The starting design is a nanobody directed at a MORN repeat-containing protein from Actinomycetes. It lies across a face of the target made mostly of strands, using all three CDR loops and part of its framework.

Target sequence: MRTRARVGIVAAMATVLVGATSTAAYADYYTSGCRNAYNDSGGLDCWVMFWKDGIALGGGEFHAYGEHLFAYDSWADGRGVYVGATWWEGSYKHSNGFKLTSGANTSRTLDLGNIPEGTSVTFTSCQTDDGALLNCRTQTARA

Starting nanobody: QVQLQESGGGLVQPGGSLRLSCAASGTTVRENSMGWYRQAPGKERELVASIFVSGGTSYAESVEGRFTISRDNVKNTLYLQMNSLKPEDTAMYYCRDFRHNSWGQGTQVTVSS

Backbone model:
Amino acid sequence: MRTRARVGIVAAMATVLVGATSTAAYADYYTSGCRNAYNDSGGLDCWVMFWKDGIALGGGEFHAYGEHLFAYDSWADGRGVYVGATWWEGSYKHSNGFKLTSGANTSRTLDLGNIPEGTSVTFTSCQTDDGALLNCRTQTARA
Amino acid sequence: QVQLQESGGGLVQPGGSLRLSCAASGTTVRENSMGWYRQAPGKERELVASIFVSGGTSYAESVEGRFTISRDNVKNTLYLQMNSLKPEDTAMYYCRDFRHNSWGQGTQVTVSS
Repeated sequence: MRTRARVGIVAAMATVLVGATSTAAYADYYTSGCRNAYNDSGGLDCWVMFWKDGIALGGGEFHAYGEHLFAYDSWADGRGVYVGATWWEGSYKHSNGFKLTSGANTSRTLDLGNIPEGTSVTFTSCQTDDGALLNCRTQTARA
Repeated sequence: QVQLQESGGGLVQPGGSLRLSCAASGTTVRENSMGWYRQAPGKERELVASIFVSGGTSYAESVEGRFTISRDNVKNTLYLQMNSLKPEDTAMYYCRDFRHNSWGQGTQVTVSS
């Protein structure tokens, strides 16, 4: 499953820019999707990649096999990447994640520990700017 | 030690096709997210296509519908099929292993008008 959307579009147009303005030169958008894990029956991997003006900034992933969060940075623009996961085991809520600080060509993996097979995992990835989270995208993965 | 070696570049007319290959060692193309980048003279290196561990893909808007990233897990090789090539696709093309931040040496694609 793959999703594409634009940020900063004005007025009633879905993916079409309204009228010409000088501000039309800045559009942040993401691509995202989820797909059955090839090595974890019943698992669902998800990913988000962040773009600005046709340039990939970085992205985040949830991997059902091994229950990992992964983030990487592709551009030195002063923004980083956040990845996080939330899931329930009975009535107990689990949450873990990290911010990858800005810096081209970096990456990090976080092991979430054992998550029962088939558990729905709320996966969120955002850009970071001076510690704040922005342009967040949330998807339902599965362990 | 991760090593990536690109091949398949060349000179092609507009509208033509090329398939780039990236042979990998020290990493597994199925287990790591991989991508193809390009760098035209005077421009910064830009991502054009990526493939995630699951097999999901993402493309730059400028190549979506024309380029297809894929992998052969037996040969441990990443591919970029480039169709409907345009002069603006002229660039050095590099593959990247995102986990290891490893790059190949590049293969030149030239689309002459």

Numbering runs sequentially along each chain rather than by an antibody scheme, and residues belong to the binder unless labelled as the target's. The structures and binding outcomes are all computed predictions, with no affinity measurements behind them.

In CDR2, F52 rests on target W47, M49 and E61, while S54 lies against target R35 and D45. S33 in CDR1 hydrogen-bonds to target E61, and F98 in CDR3 meets target F70 and Y72. The framework sets L47 and A60 against target W51 and forms salt bridges to the target's N-terminal arginines. This design is the first baseline.

## Mutant F52K/R99S

The predicted verdict on F52K/R99S is a severely impaired binder. The mutant has no reliable pose, so only the old contacts can guide an explanation. Lysine puts a charge where F52 covered target W47 and M49, and serine is probably too short to replace R99 against target F70 and T109 in CDR3. Either substitution could be responsible.

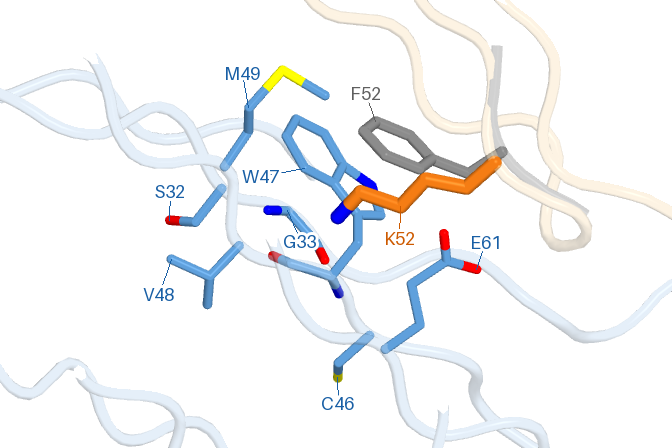
F52K, laid onto the earlier pose, is shown near target W47, M49 and E61, with the old side chain gray, the new one orange and target residues blue. Dashes in these pictures mark polar contacts in a single prediction; the text follows the consensus of the predictions, so the two can differ.

## Mutant E31L/F52L

Once E31L/F52L is made, the predicted interaction is badly undermined, and no dependable pose emerges. E31 in CDR1 only grazed target Y38 and N39, making the well-packed F52 the likelier source of trouble. Leucine remains hydrophobic but lacks a flat ring to lay against target W47.

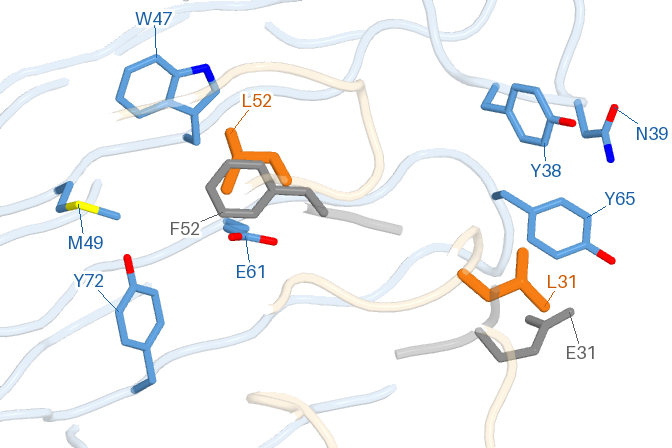
E31L and F52L are shown with target Y38, N39, W47, M49 and E61.

## Mutant S33T/R99K

With S33T/R99K, predicted binding improves. T33 keeps the hydroxyl bond to target E61 and now packs against that residue too, plausibly through its added methyl group. K99 gives up the hydrogen bond to target T109 but retains the contact with target F70 and the backbone bond to target S107. S54 also gains a backbone bond to target R35. The credit cannot be divided, and both substitutions enter the baseline.

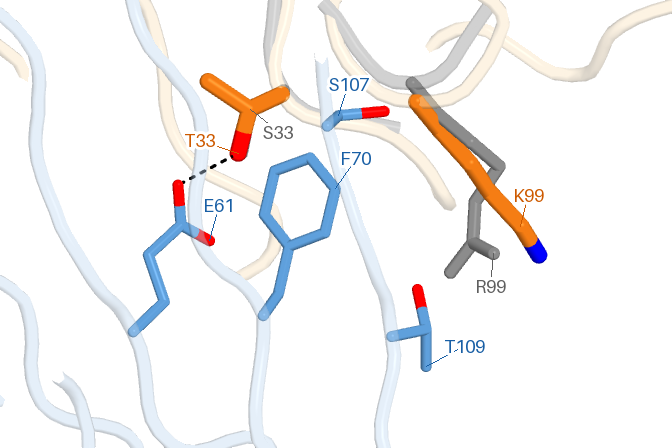
S33T and R99K are shown with target E61, F70, S107 and T109.

## Mutant F52M/N101T

Judged against the baseline, the modelled hold of F52M/N101T is far looser. M52 reaches only target W47, suggesting that a flexible chain covers less of the patch than a ring. In CDR3, T101 rests on target T106 but loses the packing and hydrogen bond that asparagine made with target N105. The framework's salt bridges to target R4 also disappear. The baseline stands.

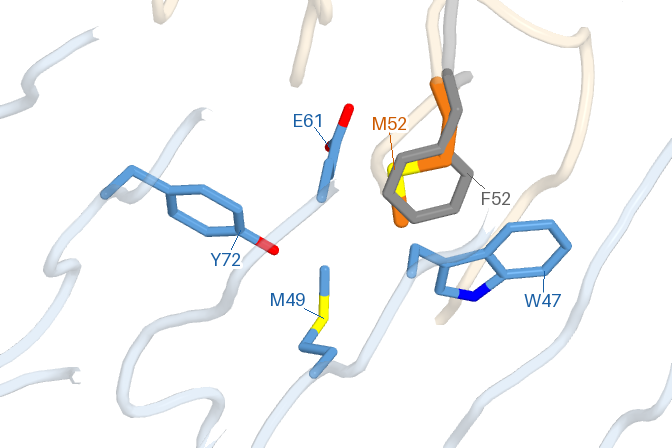
F52M is shown with target W47, M49, E61 and Y72.

## Mutant S50N/T57G

The computed outcome for S50N/T57G, both in CDR2, is a gain. N50 presses on target M49, which serine only brushed, and R96 gains a bond to the backbone of target D73. However, G57 drops threonine's hydrogen bonds to target R2, and L47, S58 and K99 each lose a contact. These changes do not readily explain the gain, though glycine may let the loop relax. The pair joins the baseline.

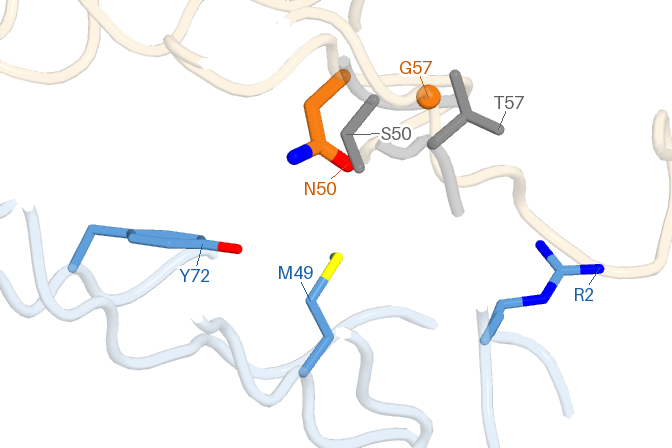
S50N and T57G are shown with target R2, M49 and Y72.

## Mutant T33V/S54R

For T33V/S54R, the prediction is a much poorer binder, without a settled pose. Valine has threonine's shape but no hydroxyl to offer target E61. Arginine at 54 might pair with target D45, but it also brings bulk and positive charge next to target R35, where a small serine fitted.

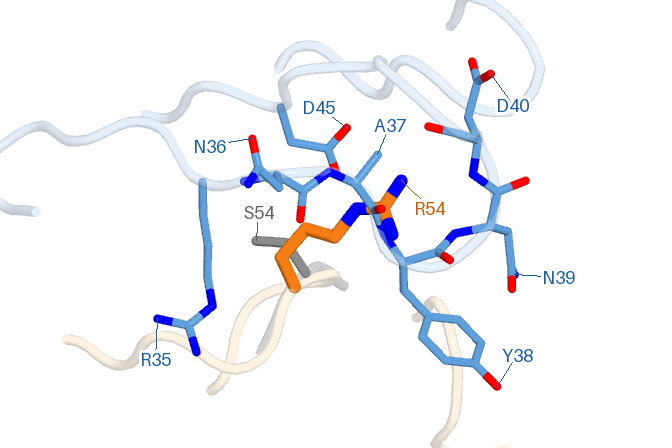
S54R, laid onto the earlier pose, is shown near target R35, Y38 and D45.

## Mutant F52L/Y59H

After F52L/Y59H, the modelled interaction is greatly weakened and no pose can be trusted. Y59 in CDR2 had only a glancing contact with target W51. Leucine at 52 has now fared badly with two different partners, which strengthens the inference that the phenyl ring matters.

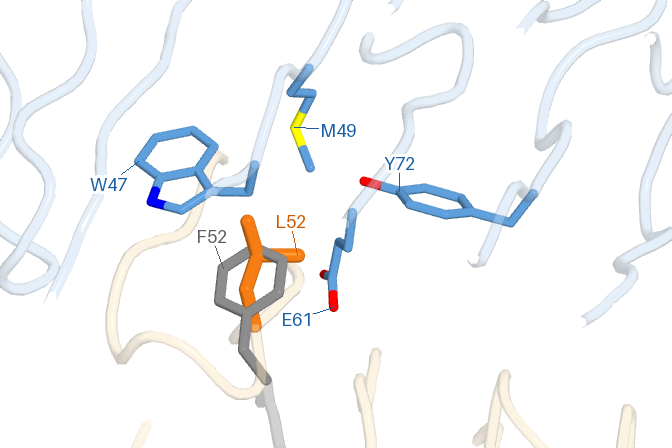
F52L is shown with target W47, M49, E61 and Y72.

## Mutant S54Y/S58L

With S54Y/S58L, predicted binding suffers heavily, and the pose is unresolved. Both CDR2 serines give way to larger residues. S54 sat closely against target R35 and D45, while S58 skimmed target T31, W47, M49 and W51. Leucine might seem suited to that largely hydrophobic surface, but either position may simply lack room.

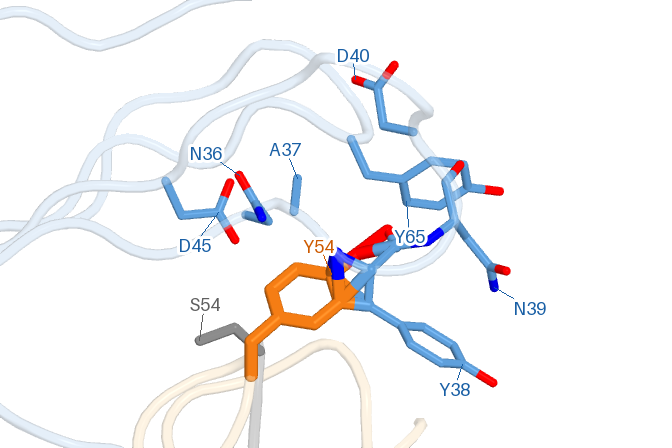
S54Y is shown with target Y38, N39 and D45.

## Mutant G55M/Y59N

Relative to the baseline, G55M/Y59N is expected to hold far more loosely, and it finds no convincing pose. G55 and Y59 made only light contact with target R35 and W51, respectively, so lost contacts explain little. The CDR2 turn may depend on glycine's backbone freedom, or the tyrosine may support the nanobody's own structure.

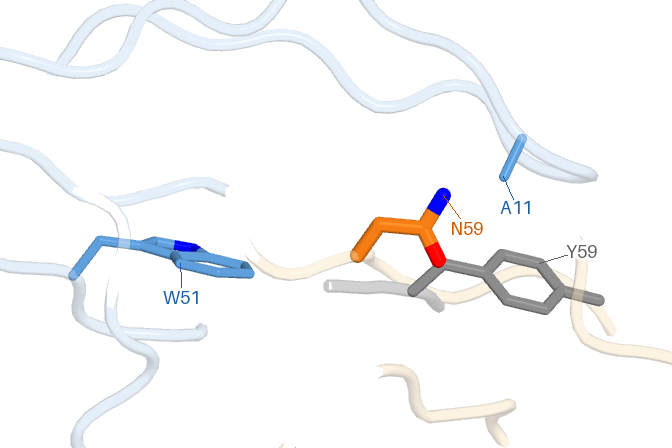
Y59N is shown with target A11 and W51.

## Mutant N32T/N50S

The predicted result of N32T/N50S is a gain. T32 in CDR1 just reaches target F70, where asparagine had no lasting contact, and the restored S50 eases away from target M49. L47 regains target M49, R96 forms a salt bridge with target D73, and N101 bonds to target S107. Framework Y37 and E44 let go of target S74 and W75.

The benefit may come from this redistribution of contacts, and it shows that N50 is dispensable. Both substitutions are carried forward.

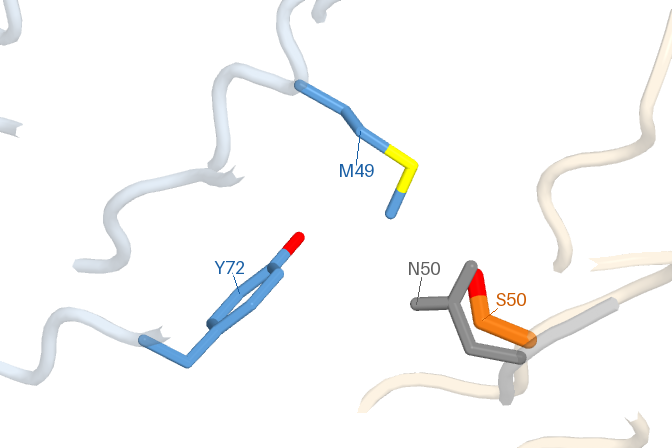
N50S is shown with target M49 and Y72.

## Mutant G55A/Y59F

G55A/Y59F is predicted to be a greatly impaired binder. A55 makes a backbone bond to target R35, and F59 still skims target W51, though no longer target R2. The framework recovers target S74 and W75, but R96 loses its salt bridge to target D73. That loss may matter, although the contacts scarcely account for so large a decline. The baseline is unchanged.

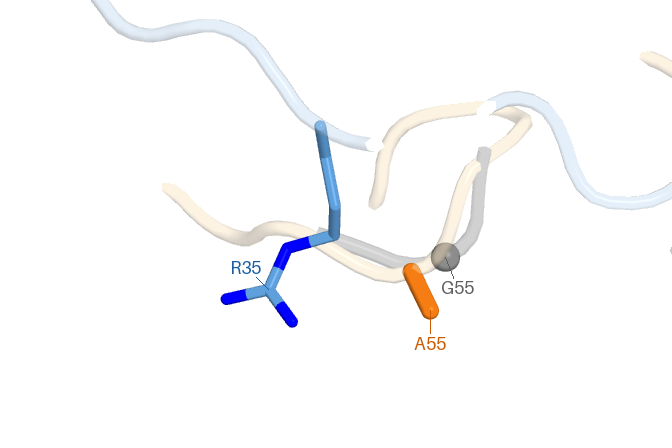
G55A is shown with target R35.

## Mutant S58N/N101G

Once S58N/N101G is introduced, the computed interaction is sharply undermined. Glycine removes the side chain at 101, and the contacts with target N105, T106 and S107 vanish. N58 brushes target T3 and W47 instead of target T31, M49 and W51. The pose shifts and the R96 salt bridge breaks, perhaps because CDR3 has lost an anchor.

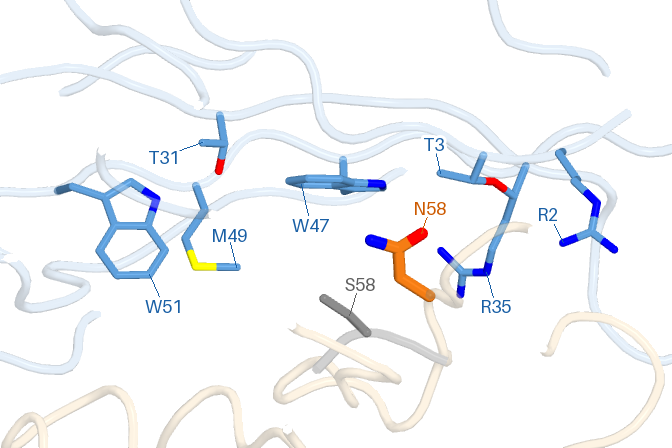
S58N is shown with target T3, T31, W47, M49 and W51.

## Mutant G57S/Y59R

With G57S/Y59R, predicted binding suffers. In the current baseline G57 makes a backbone bond to target R2, which S57 does not keep. R59 still grazes target W51, but its positive charge may be unwelcome near the target's arginines. A new hydrogen bond from R30 to target Y38 evidently does not compensate.

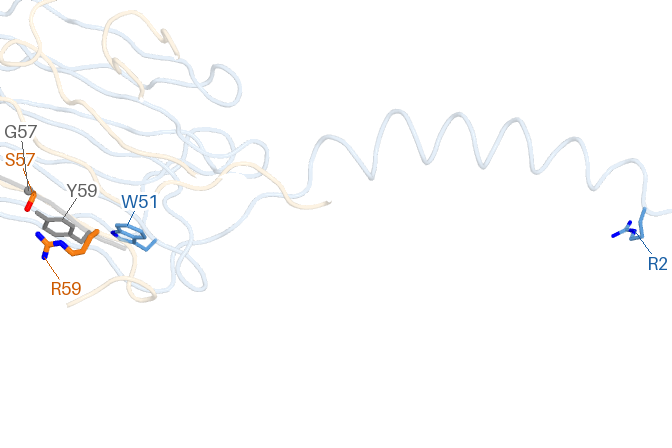
G57S and Y59R are shown with target R2 and W51.

## Mutant T33Y/S58Q

Compared with the baseline, T33Y/S58Q has a far looser predicted hold and no credible pose. Tyrosine keeps a hydroxyl but probably carries it too far out to bond with target E61 as threonine did. Glutamine again lengthens position 58, which may crowd the surface around target M49 and W51.

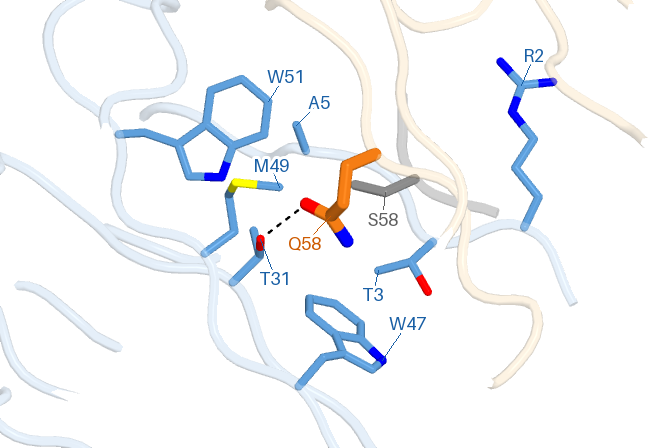
S58Q is shown with target T31, W47, M49 and W51.

## Mutant F52H/G57H

The modelled outcome for F52H/G57H is a large loss. H52 keeps a ring on target W47 and hydrogen-bonds to target E61, but leaves target M49, suggesting that a smaller, polar ring is an incomplete replacement. H57 has no lasting contact with the target. The backbone bond of S54, the packing of A60 and the salt bridge of R96 are lost as well.

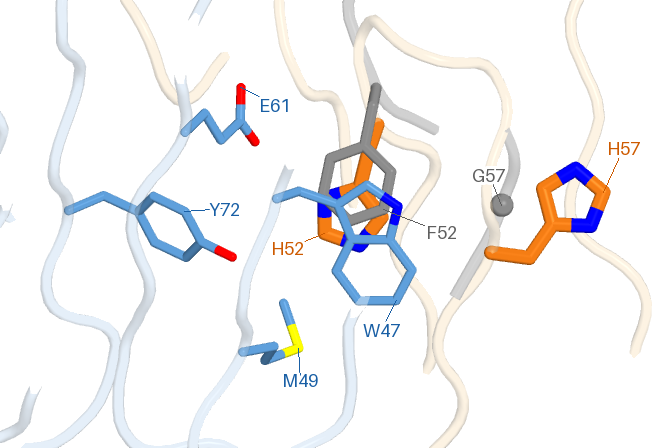
F52H and G57H are shown with target W47, M49, E61 and Y72.

## What the target asks of a binder

The best design carries N32T/S33T/T57G/R99K. It is predicted to bind far better than the starting nanobody, through a confidently modelled interface.

Final nanobody: QVQLQESGGGLVQPGGSLRLSCAASGTTVRETTMGWYRQAPGKERELVASIFVSGGGSYAESVEGRFTISRDNVKNTLYLQMNSLKPEDTAMYYCRDFKHNSWGQGTQVTVSS

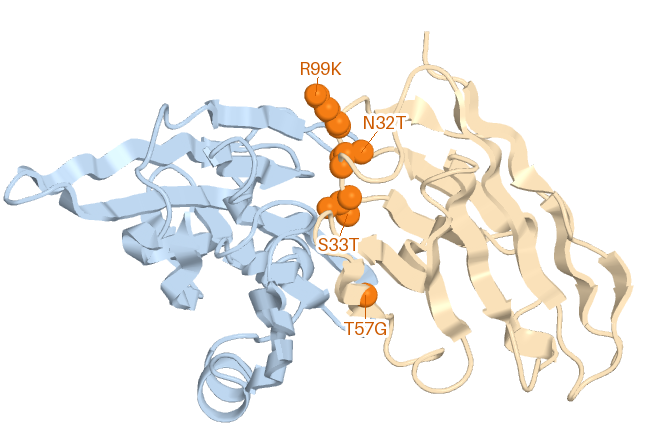
The final complex is shown with the target pale blue, the binder pale orange and side chains that differ from the start as orange spheres.

Because substitutions came in pairs, preferences at single positions remain inferences. The predictions favor phenylalanine at 52, spanning target W47, M49 and E61, beside a small hydroxyl-bearing residue at 33 that bonds to target E61. They favor a compact CDR2, with serines at 54 and 58, glycines at 55 and 57, and tyrosine retained at 59.

In CDR3, the favored design pairs R96 with target D73, lays F98 on target F70 and Y72, and sets N101 against target N105 to S107. Lysine serves at 99, as threonine does at 32 in CDR1. Framework L47 and A60 supply nonpolar contact, and framework E61 supplies a negative charge for target R4.

The predictions argue against replacing F52, adding bulk to the small CDR2 positions, removing the hydroxyl at 33 or moving it outward, and giving up the amide of N101.